The site on the archaeal small ribosomal subunit protein eS17 poses a problem of mixed chemistry. Its helices and loops set nonpolar side chains among lysines, arginines and acidic residues, so a binder has to cover the former without stripping water from charges it cannot pair.

Target sequence: MGRIKTTLIKRSSRQLIEKSPESFGKTFEENKKALGSTLPSKRMRNQIAGYIARINKNTKKIIDDGESNTDD

Starting nanobody: EVQLVESGGGLVQPGRSLTLSCAASGFTGGYLVMGWYRQAPGKQRELVAAIYSKTIRYADSVKGRFTISRDNAKNSIYLQMNSLRPEDTALYYCARVDLLPGDRHRMYWGQGTQVTVSS

Here is the predicted structure of the unmutated complex.
């Protein structure tokens, strides 16, 4: 069972980042606090918080390299 | 049709200021990153400033002189460049990174706006 692998978690996380990118950061705990009790379950909140943290950590590398990670 | 359109470049004397603008149009979702890169003749393209998540990041060479900002209502970002130096002369590109399904990223580039700092 992966914490951040489901399609629903990834889609919800993308929507949250798009709506309020300034609310989230690179750590699980700050993202958990930012989400608070706005989601249907604690498990879903934690999965989204972890996924957002991973995305934001990986984003630093994309910025530094100046290249996307897609073949397109 | 997606576009990033830069404006505000020009020729200025050392010590002066310029404001660059980048307007995004045609995009259907939010962005993960928006920022500015620059490329001087004979050099590699380098990051100048970027906004992503809670973070604003600047290249060391521009810290304290340049400020990036965003206007979500206009889907735009700006670069305020103060205390310009001849070494800031470059083609400045707006860049946008979107998050795609499957943990992929796509990067979009504008055509660039020229900034020349010379006596």
């Amino acid at each position: 069972m992966g914490r951040i692998k489901t399609t629903l978690i990834k889609r919800s996380s993308r929507q949250l980042i798009e709506k309020s990118p300034e609310s989230f950061g690179k750590t699980f705990e700050e993202n958990k606090k930012a989400l608070g009790s706005t989601l249907p379950s604690k498990r879903m909140r934690n999965q989204i918080a972890g996924y957002i943290a991973r995305i934001n950590k990986n984003t630093k590398k994309i910025i530094d390299d100046g290249e996307s990670n897609t073949d397109d | 049709e997606v576009q990033l359109v830069e404006s505000g470049g020009g020729l200025v004397q050392p010590g002066r200021s310029l404001t660059l603008s980048c307007a995004a149009s045609g995009f259907t979702g939010g962005y993960l990153v928006m920022g500015w890169y620059r490329q001087a003749p004979g050099k590699q393209r380098e990051l100048v400033a970027a906004i992503y998540s809670k973070t604003i990041r600047y290249a060391d060479s521009v810290k304290g002189r340049f400020t990036i900002s965003r206007d979500n209502a206009k889907n735009s970002i700006y670069l305020q460049m103060n205390s310009l130096r001849p070494e800031d002369t470059a083609l400045y590109y707006c860049a946008r990174v979107d998050l795609l399904p499957g943990d992929r990223h796509r990067m979009y580039w504008g055509q660039g706006t020229q900034v020349t700092v010379s006596s």

All structures and binding outcomes here are computed predictions, and none has been measured. Residues are numbered sequentially along each chain, not by an antibody scheme. Each mutant is made from, and compared with, the best design so far, called the reference.

H105Y edits CDR3, where the histidine lies against target I62 and N69 and hydrogen-bonds to N69 through both backbone and side chain. For this mutant, predicted binding improves, and it becomes the reference. The tyrosine keeps I62 but lets go of N69. Elsewhere, binder S53 gains a hydrogen bond to target N56, and binder D103 stops packing against target Y51. A larger aromatic ring may suit the surface around I62, though the contacts alone do not explain the gain.

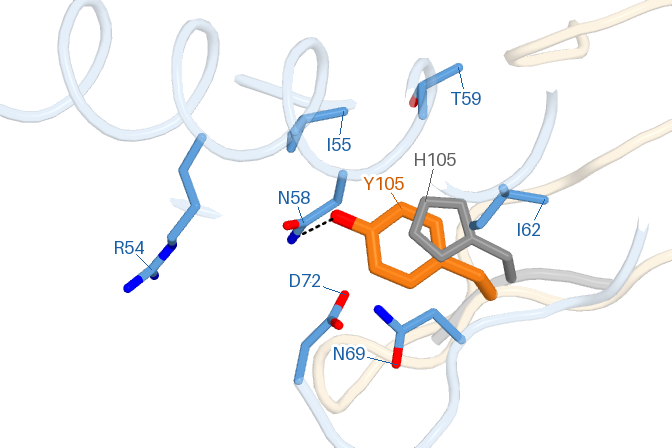
H105Y, with the old side chain in gray, the new one in orange and target residues, including N58, I62 and N69, in blue. Each close-up shows one of several predicted models, with close polar atoms joined by dashes; the text follows the consensus of the predictions, so the two can differ.

S53G removes a CDR2 side chain that hydrogen-bonds to target N56 and the backbone of target F24. The edit yields a binder predicted to be about equivalent to the reference, and it is not kept. The glycine only grazes target P21, E22 and F24, and binder K54 loses its packing against E22. The serine's hydrogen bonds appear to be worth little, perhaps because water can replace them.

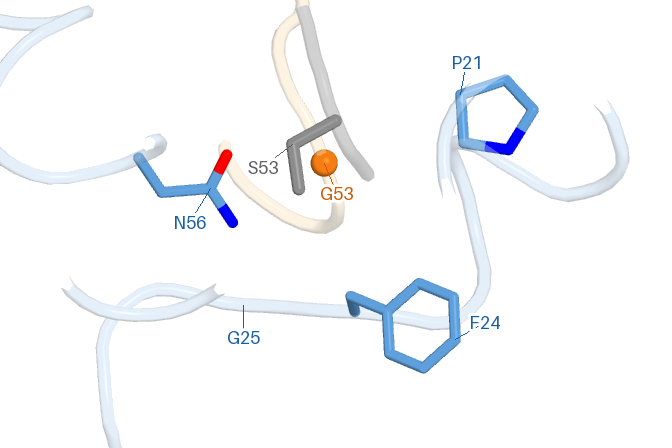
S53G beside target P21, F24, G25 and N56.

L99W enlarges a CDR3 leucine that rests on target R14 and I55. Computationally, this mutant binds less well than the reference, so leucine stays. The tryptophan retains both partners and reaches target I62, but binder L32 loses contact with I55. The bulky indole may win its extra reach by disturbing its neighbor's fit.

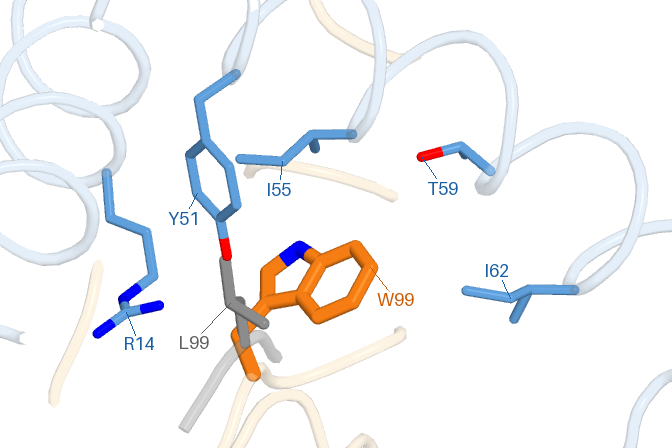
L99W among target R14, Y51, I55, T59 and I62.

D103S replaces a CDR3 aspartate that packs and forms a salt bridge with target K10 while hydrogen-bonding to target Y51. It would seem that the edit leaves predicted affinity lower, and it is set aside. Serine still bonds to Y51 but no longer engages K10. That points to the charge pair as the useful part of the aspartate, which a neutral hydroxyl cannot supply.

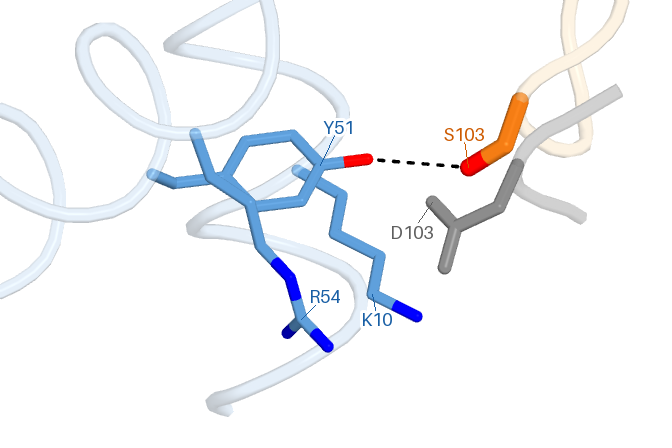
D103S with target K10, Y51 and R54.

V33K puts a long, charged side chain in CDR1, where valine touches target T59 and I63. This mutant is one to drop, as it is expected to bind worse. Its placement on the target is too uncertain for new contacts to be read. A plausible cause is that lysine has neither room nor a compensating charge against this largely nonpolar patch.

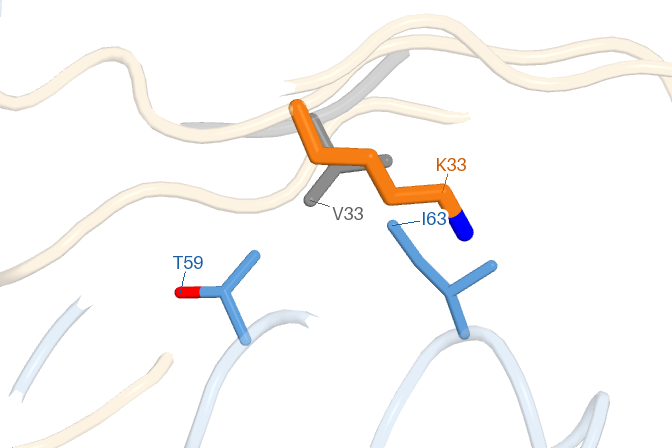
V33K with target T59 and I63.

S53A takes the hydroxyl from the CDR2 serine that bonds to target N56 and the F24 backbone. Modelled binding persists essentially unchanged, and the reference stands. Alanine nestles against N56, while binder D103 picks up a salt bridge to target R54. As with glycine, the hydroxyl looks dispensable.

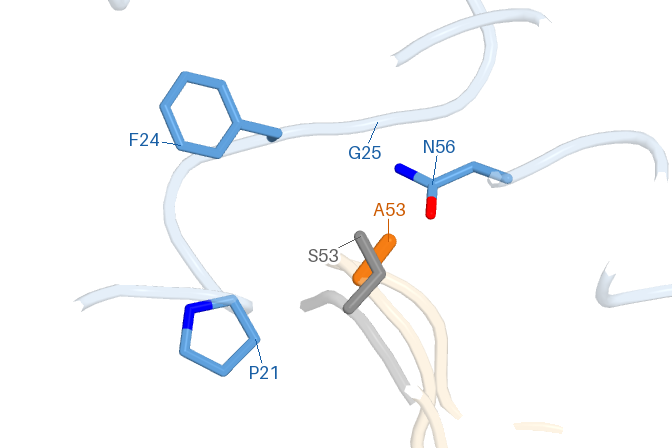
S53A near target P21, F24, G25 and N56.

G30Y adds a ring at a CDR1 glycine that only brushes target E18. Applied to this binder, it yields predicted binding on a par with the reference and is not carried forward. The tyrosine leans on target R14 and hydrogen-bonds to its backbone, while binder D103 and M107 gain packing with target Y51 and I62, respectively. However, binder A50 leaves target I63, and binder R70 loses its salt bridge to target E22. The gains and losses may simply cancel.

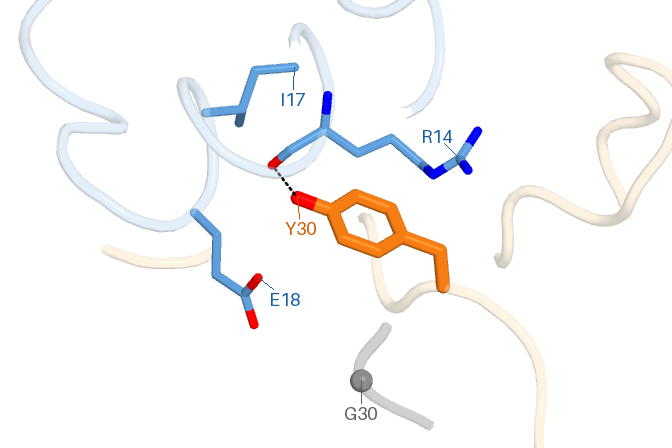
G30Y with target R14, I17 and E18, the old binder superimposed on the new pose.

V33A trims the CDR1 valine that sits against target T59 and I63. In the computation, the binder carrying it compares favorably with the reference and takes its place. Alanine keeps only I63. The hydrogen bond from binder S53 to target N56 also goes, as does the salt bridge from binder R70 to target E22. These losses do not explain an improvement, but a smaller side chain may let the target helix settle more comfortably, which would also fit the lysine result.

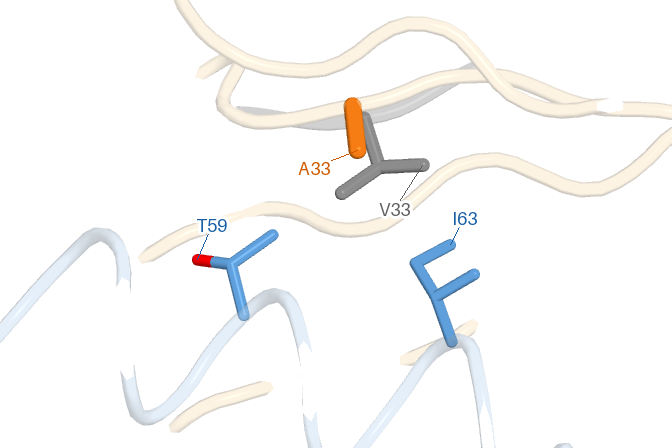
V33A beside target T59 and I63.

S53R introduces a large cation where the CDR2 serine now simply rests against target N56. The edit appears to leave modelled affinity lower, so serine remains. Arginine contacts target F24 and N56 and hydrogen-bonds to the latter. Binder K54 gains contact with target S23, and the backbone of binder Y105 bonds to target S68, but K54 loses a backbone-to-backbone hydrogen bond with F24. Since glycine and alanine are tolerated, the likely trouble is that arginine's bulk or charge shifts the loop.

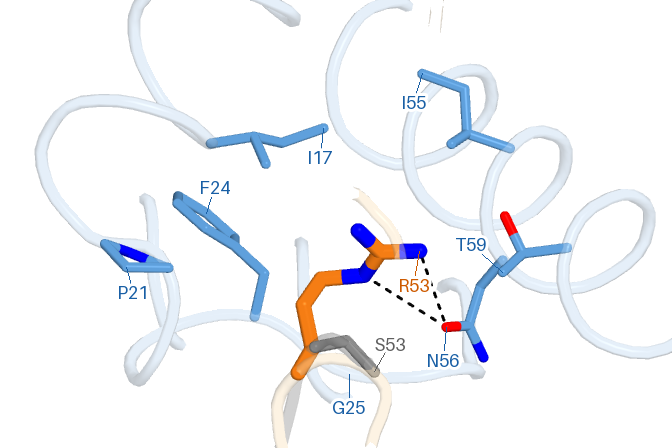
S53R among target residues including P21, F24, I55 and N56.

Y105R exchanges the CDR3 tyrosine, which in the present reference packs against target N58 and I62 and hydrogen-bonds to N58. The mutant is dropped, with weaker predicted binding. Arginine touches the same residues but lacks the hydrogen bond. A flexible, charged chain is probably a poorer cover for the isoleucine than a flat ring, although this edit alone cannot separate that effect from the lost bond.

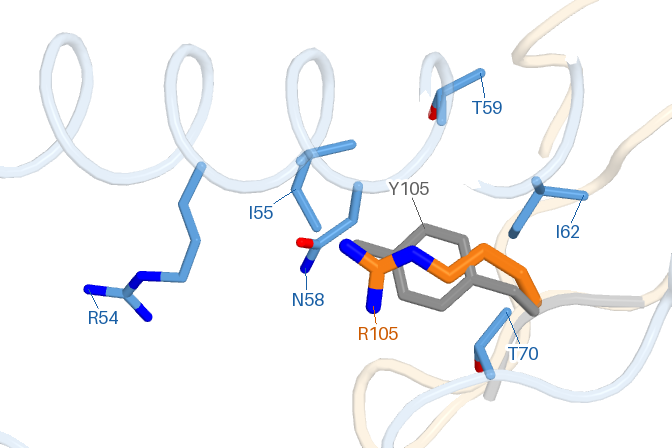
Y105R with target residues including R54, I55, N58 and I62.

Y105F removes just the hydroxyl from that tyrosine, with its hydrogen bond to target N58 and its packing against N58 and I62. Binding is predicted to hold about steady, and tyrosine is retained. Phenylalanine lies across target I55, N58 and I62 and makes a backbone hydrogen bond to target S68, which binder M107 no longer packs against. Taken with the histidine and arginine results, this suggests that a largely nonpolar ring matters more than the bond to N58.

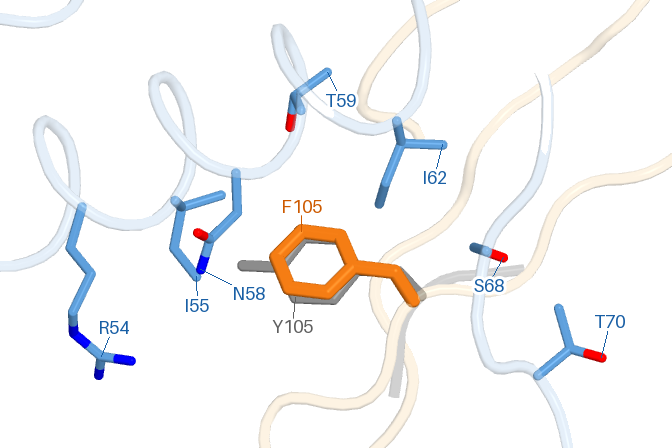
Y105F with target residues including I55, N58, I62 and S68.

G102E places an acid at a CDR3 glycine that has no consistent contact with the target. It yields a binder computed to match the reference, which stays as it is. The glutamate only skims target R14, and the backbone of binder L100 gains a hydrogen bond to that arginine. The new charge probably remains mostly in water, where it would add little.

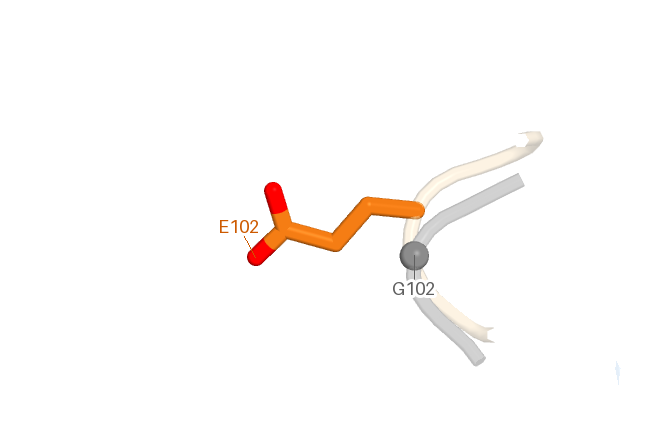
G102E, with no target residue near enough to be drawn.

Y52L substitutes an aliphatic side chain for a CDR2 tyrosine that spans target T59, K60 and I63. Computationally, the mutant binds comparably to the reference, and it is not adopted. Leucine keeps T59 and K60 but gives up I63. Binder L32 and V97 both gain contact with T59, and V97 also with I63, while binder K54 loses its backbone bond to target F24. Neighboring side chains seem able to make up for the smaller residue.

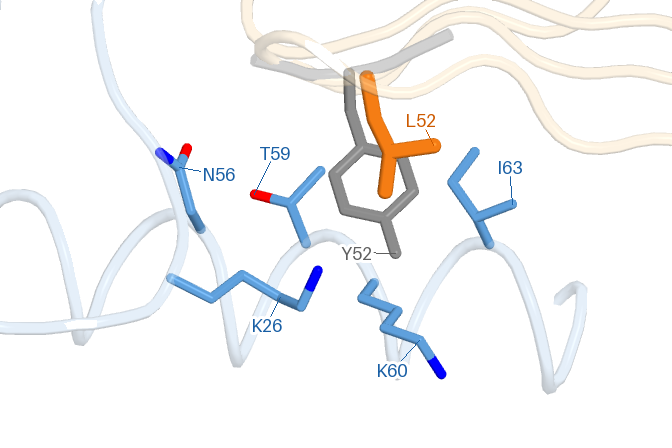
Y52L near target residues including T59, K60 and I63.

G30K gives a positive charge to the CDR1 glycine that lies just within reach of target E18. Predicted affinity comes out lower, and the edit is discarded. This is despite a salt bridge from the lysine to E18, packing against target R14, and a new contact between binder M107 and target I62. The contacts do not account for the loss, though holding a cation beside R14 could cost more than an exposed salt bridge returns.

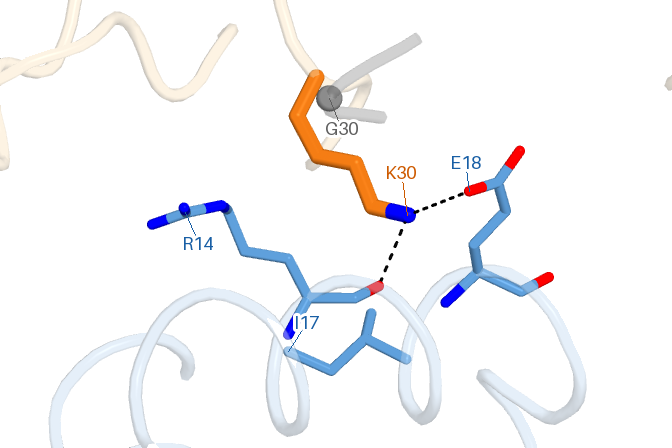
G30K with target R14, I17 and E18.

G30I puts a branched hydrocarbon at the same glycine, again replacing its faint touch on target E18. This mutant is a keeper: it is predicted to bind better and becomes the reference. Isoleucine packs against target R14 and E18, while binder K54 loses contact with target E22. It probably covers the aliphatic stems of these charged residues without the charge of lysine or the bulk of tyrosine.

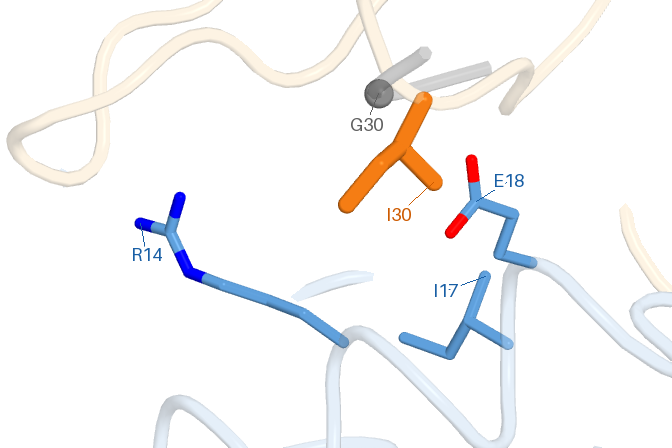
G30I with target R14, I17 and E18.

R57E reverses the charge of a CDR2 arginine that forms a salt bridge with target D64 but sits near the like charge of target K60. Expected binding is about unchanged, so arginine stays. Glutamate mirrors the arrangement, pairing with K60 while lying close to D64, and binder Y52 loses contact with target I63. Either charge meets both attraction and repulsion here, which likely explains the tie.

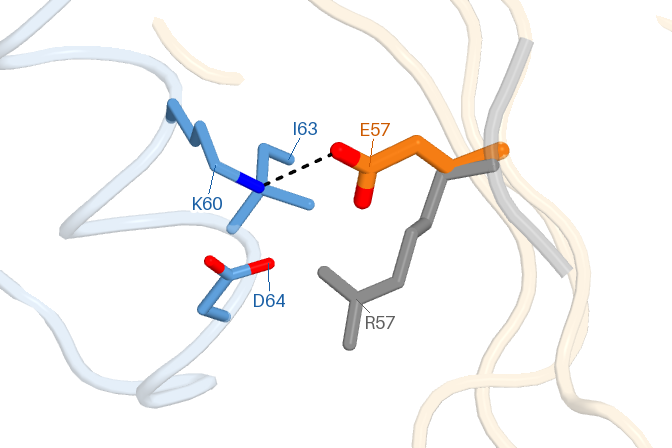
R57E beside target K60, I63 and D64.

R104N shortens and neutralizes a CDR3 arginine that has no lasting target contact in the reference. The edit yields an equivalent binder in the prediction and is not kept. Asparagine finds no steady partner either, so this side chain appears to contribute little to the interface.

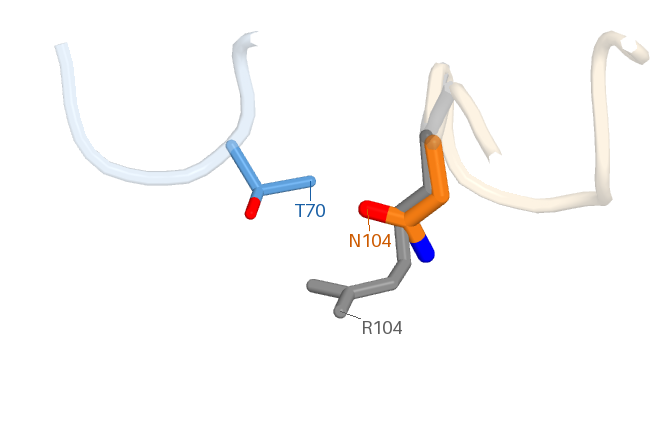
R104N with target T70.

The best design overall is G30I/V33A/H105Y. Its predicted binding is far better than that of the starting nanobody, and its interface is modelled with confidence.

Final sequence: EVQLVESGGGLVQPGRSLTLSCAASGFTGIYLAMGWYRQAPGKQRELVAAIYSKTIRYADSVKGRFTISRDNAKNSIYLQMNSLRPEDTALYYCARVDLLPGDRYRMYWGQGTQVTVSS

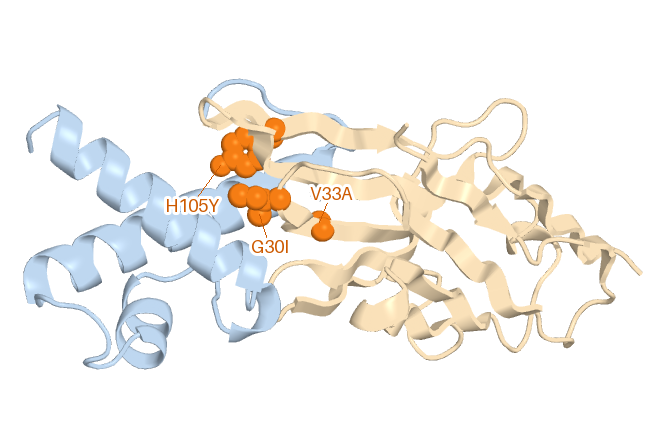
The whole final complex, with the target in pale blue, the binder in pale orange and the side chains that differ from the start as orange spheres.

The predictions favor a binder that fits closely along the target helix bearing I55, T59, I62 and I63. On the binder, that means a small alanine at 33, leucine rather than tryptophan at 99, and tyrosine or phenylalanine at 105, with either tyrosine or leucine acceptable at 52. Binder L32, Y37, L47, A50 and V97 also line this helix, and binder K54 pairs with target E30, but no mutant tests those positions. Among the target's charged residues, the predictions favor isoleucine at binder position 30, lying against target R14 and E18, and aspartate at binder position 103, which in the final design pairs with target K10 and R14.

Binder position 53 tolerates small residues, and positions 57, 102 and 104 are indifferent to the edits tried. The changes to avoid are removing the acid at 103, adding bulk at 99, and placing a long cationic side chain at 30, 33, 53 or 105, even where it gains a salt bridge or a hydrogen bond.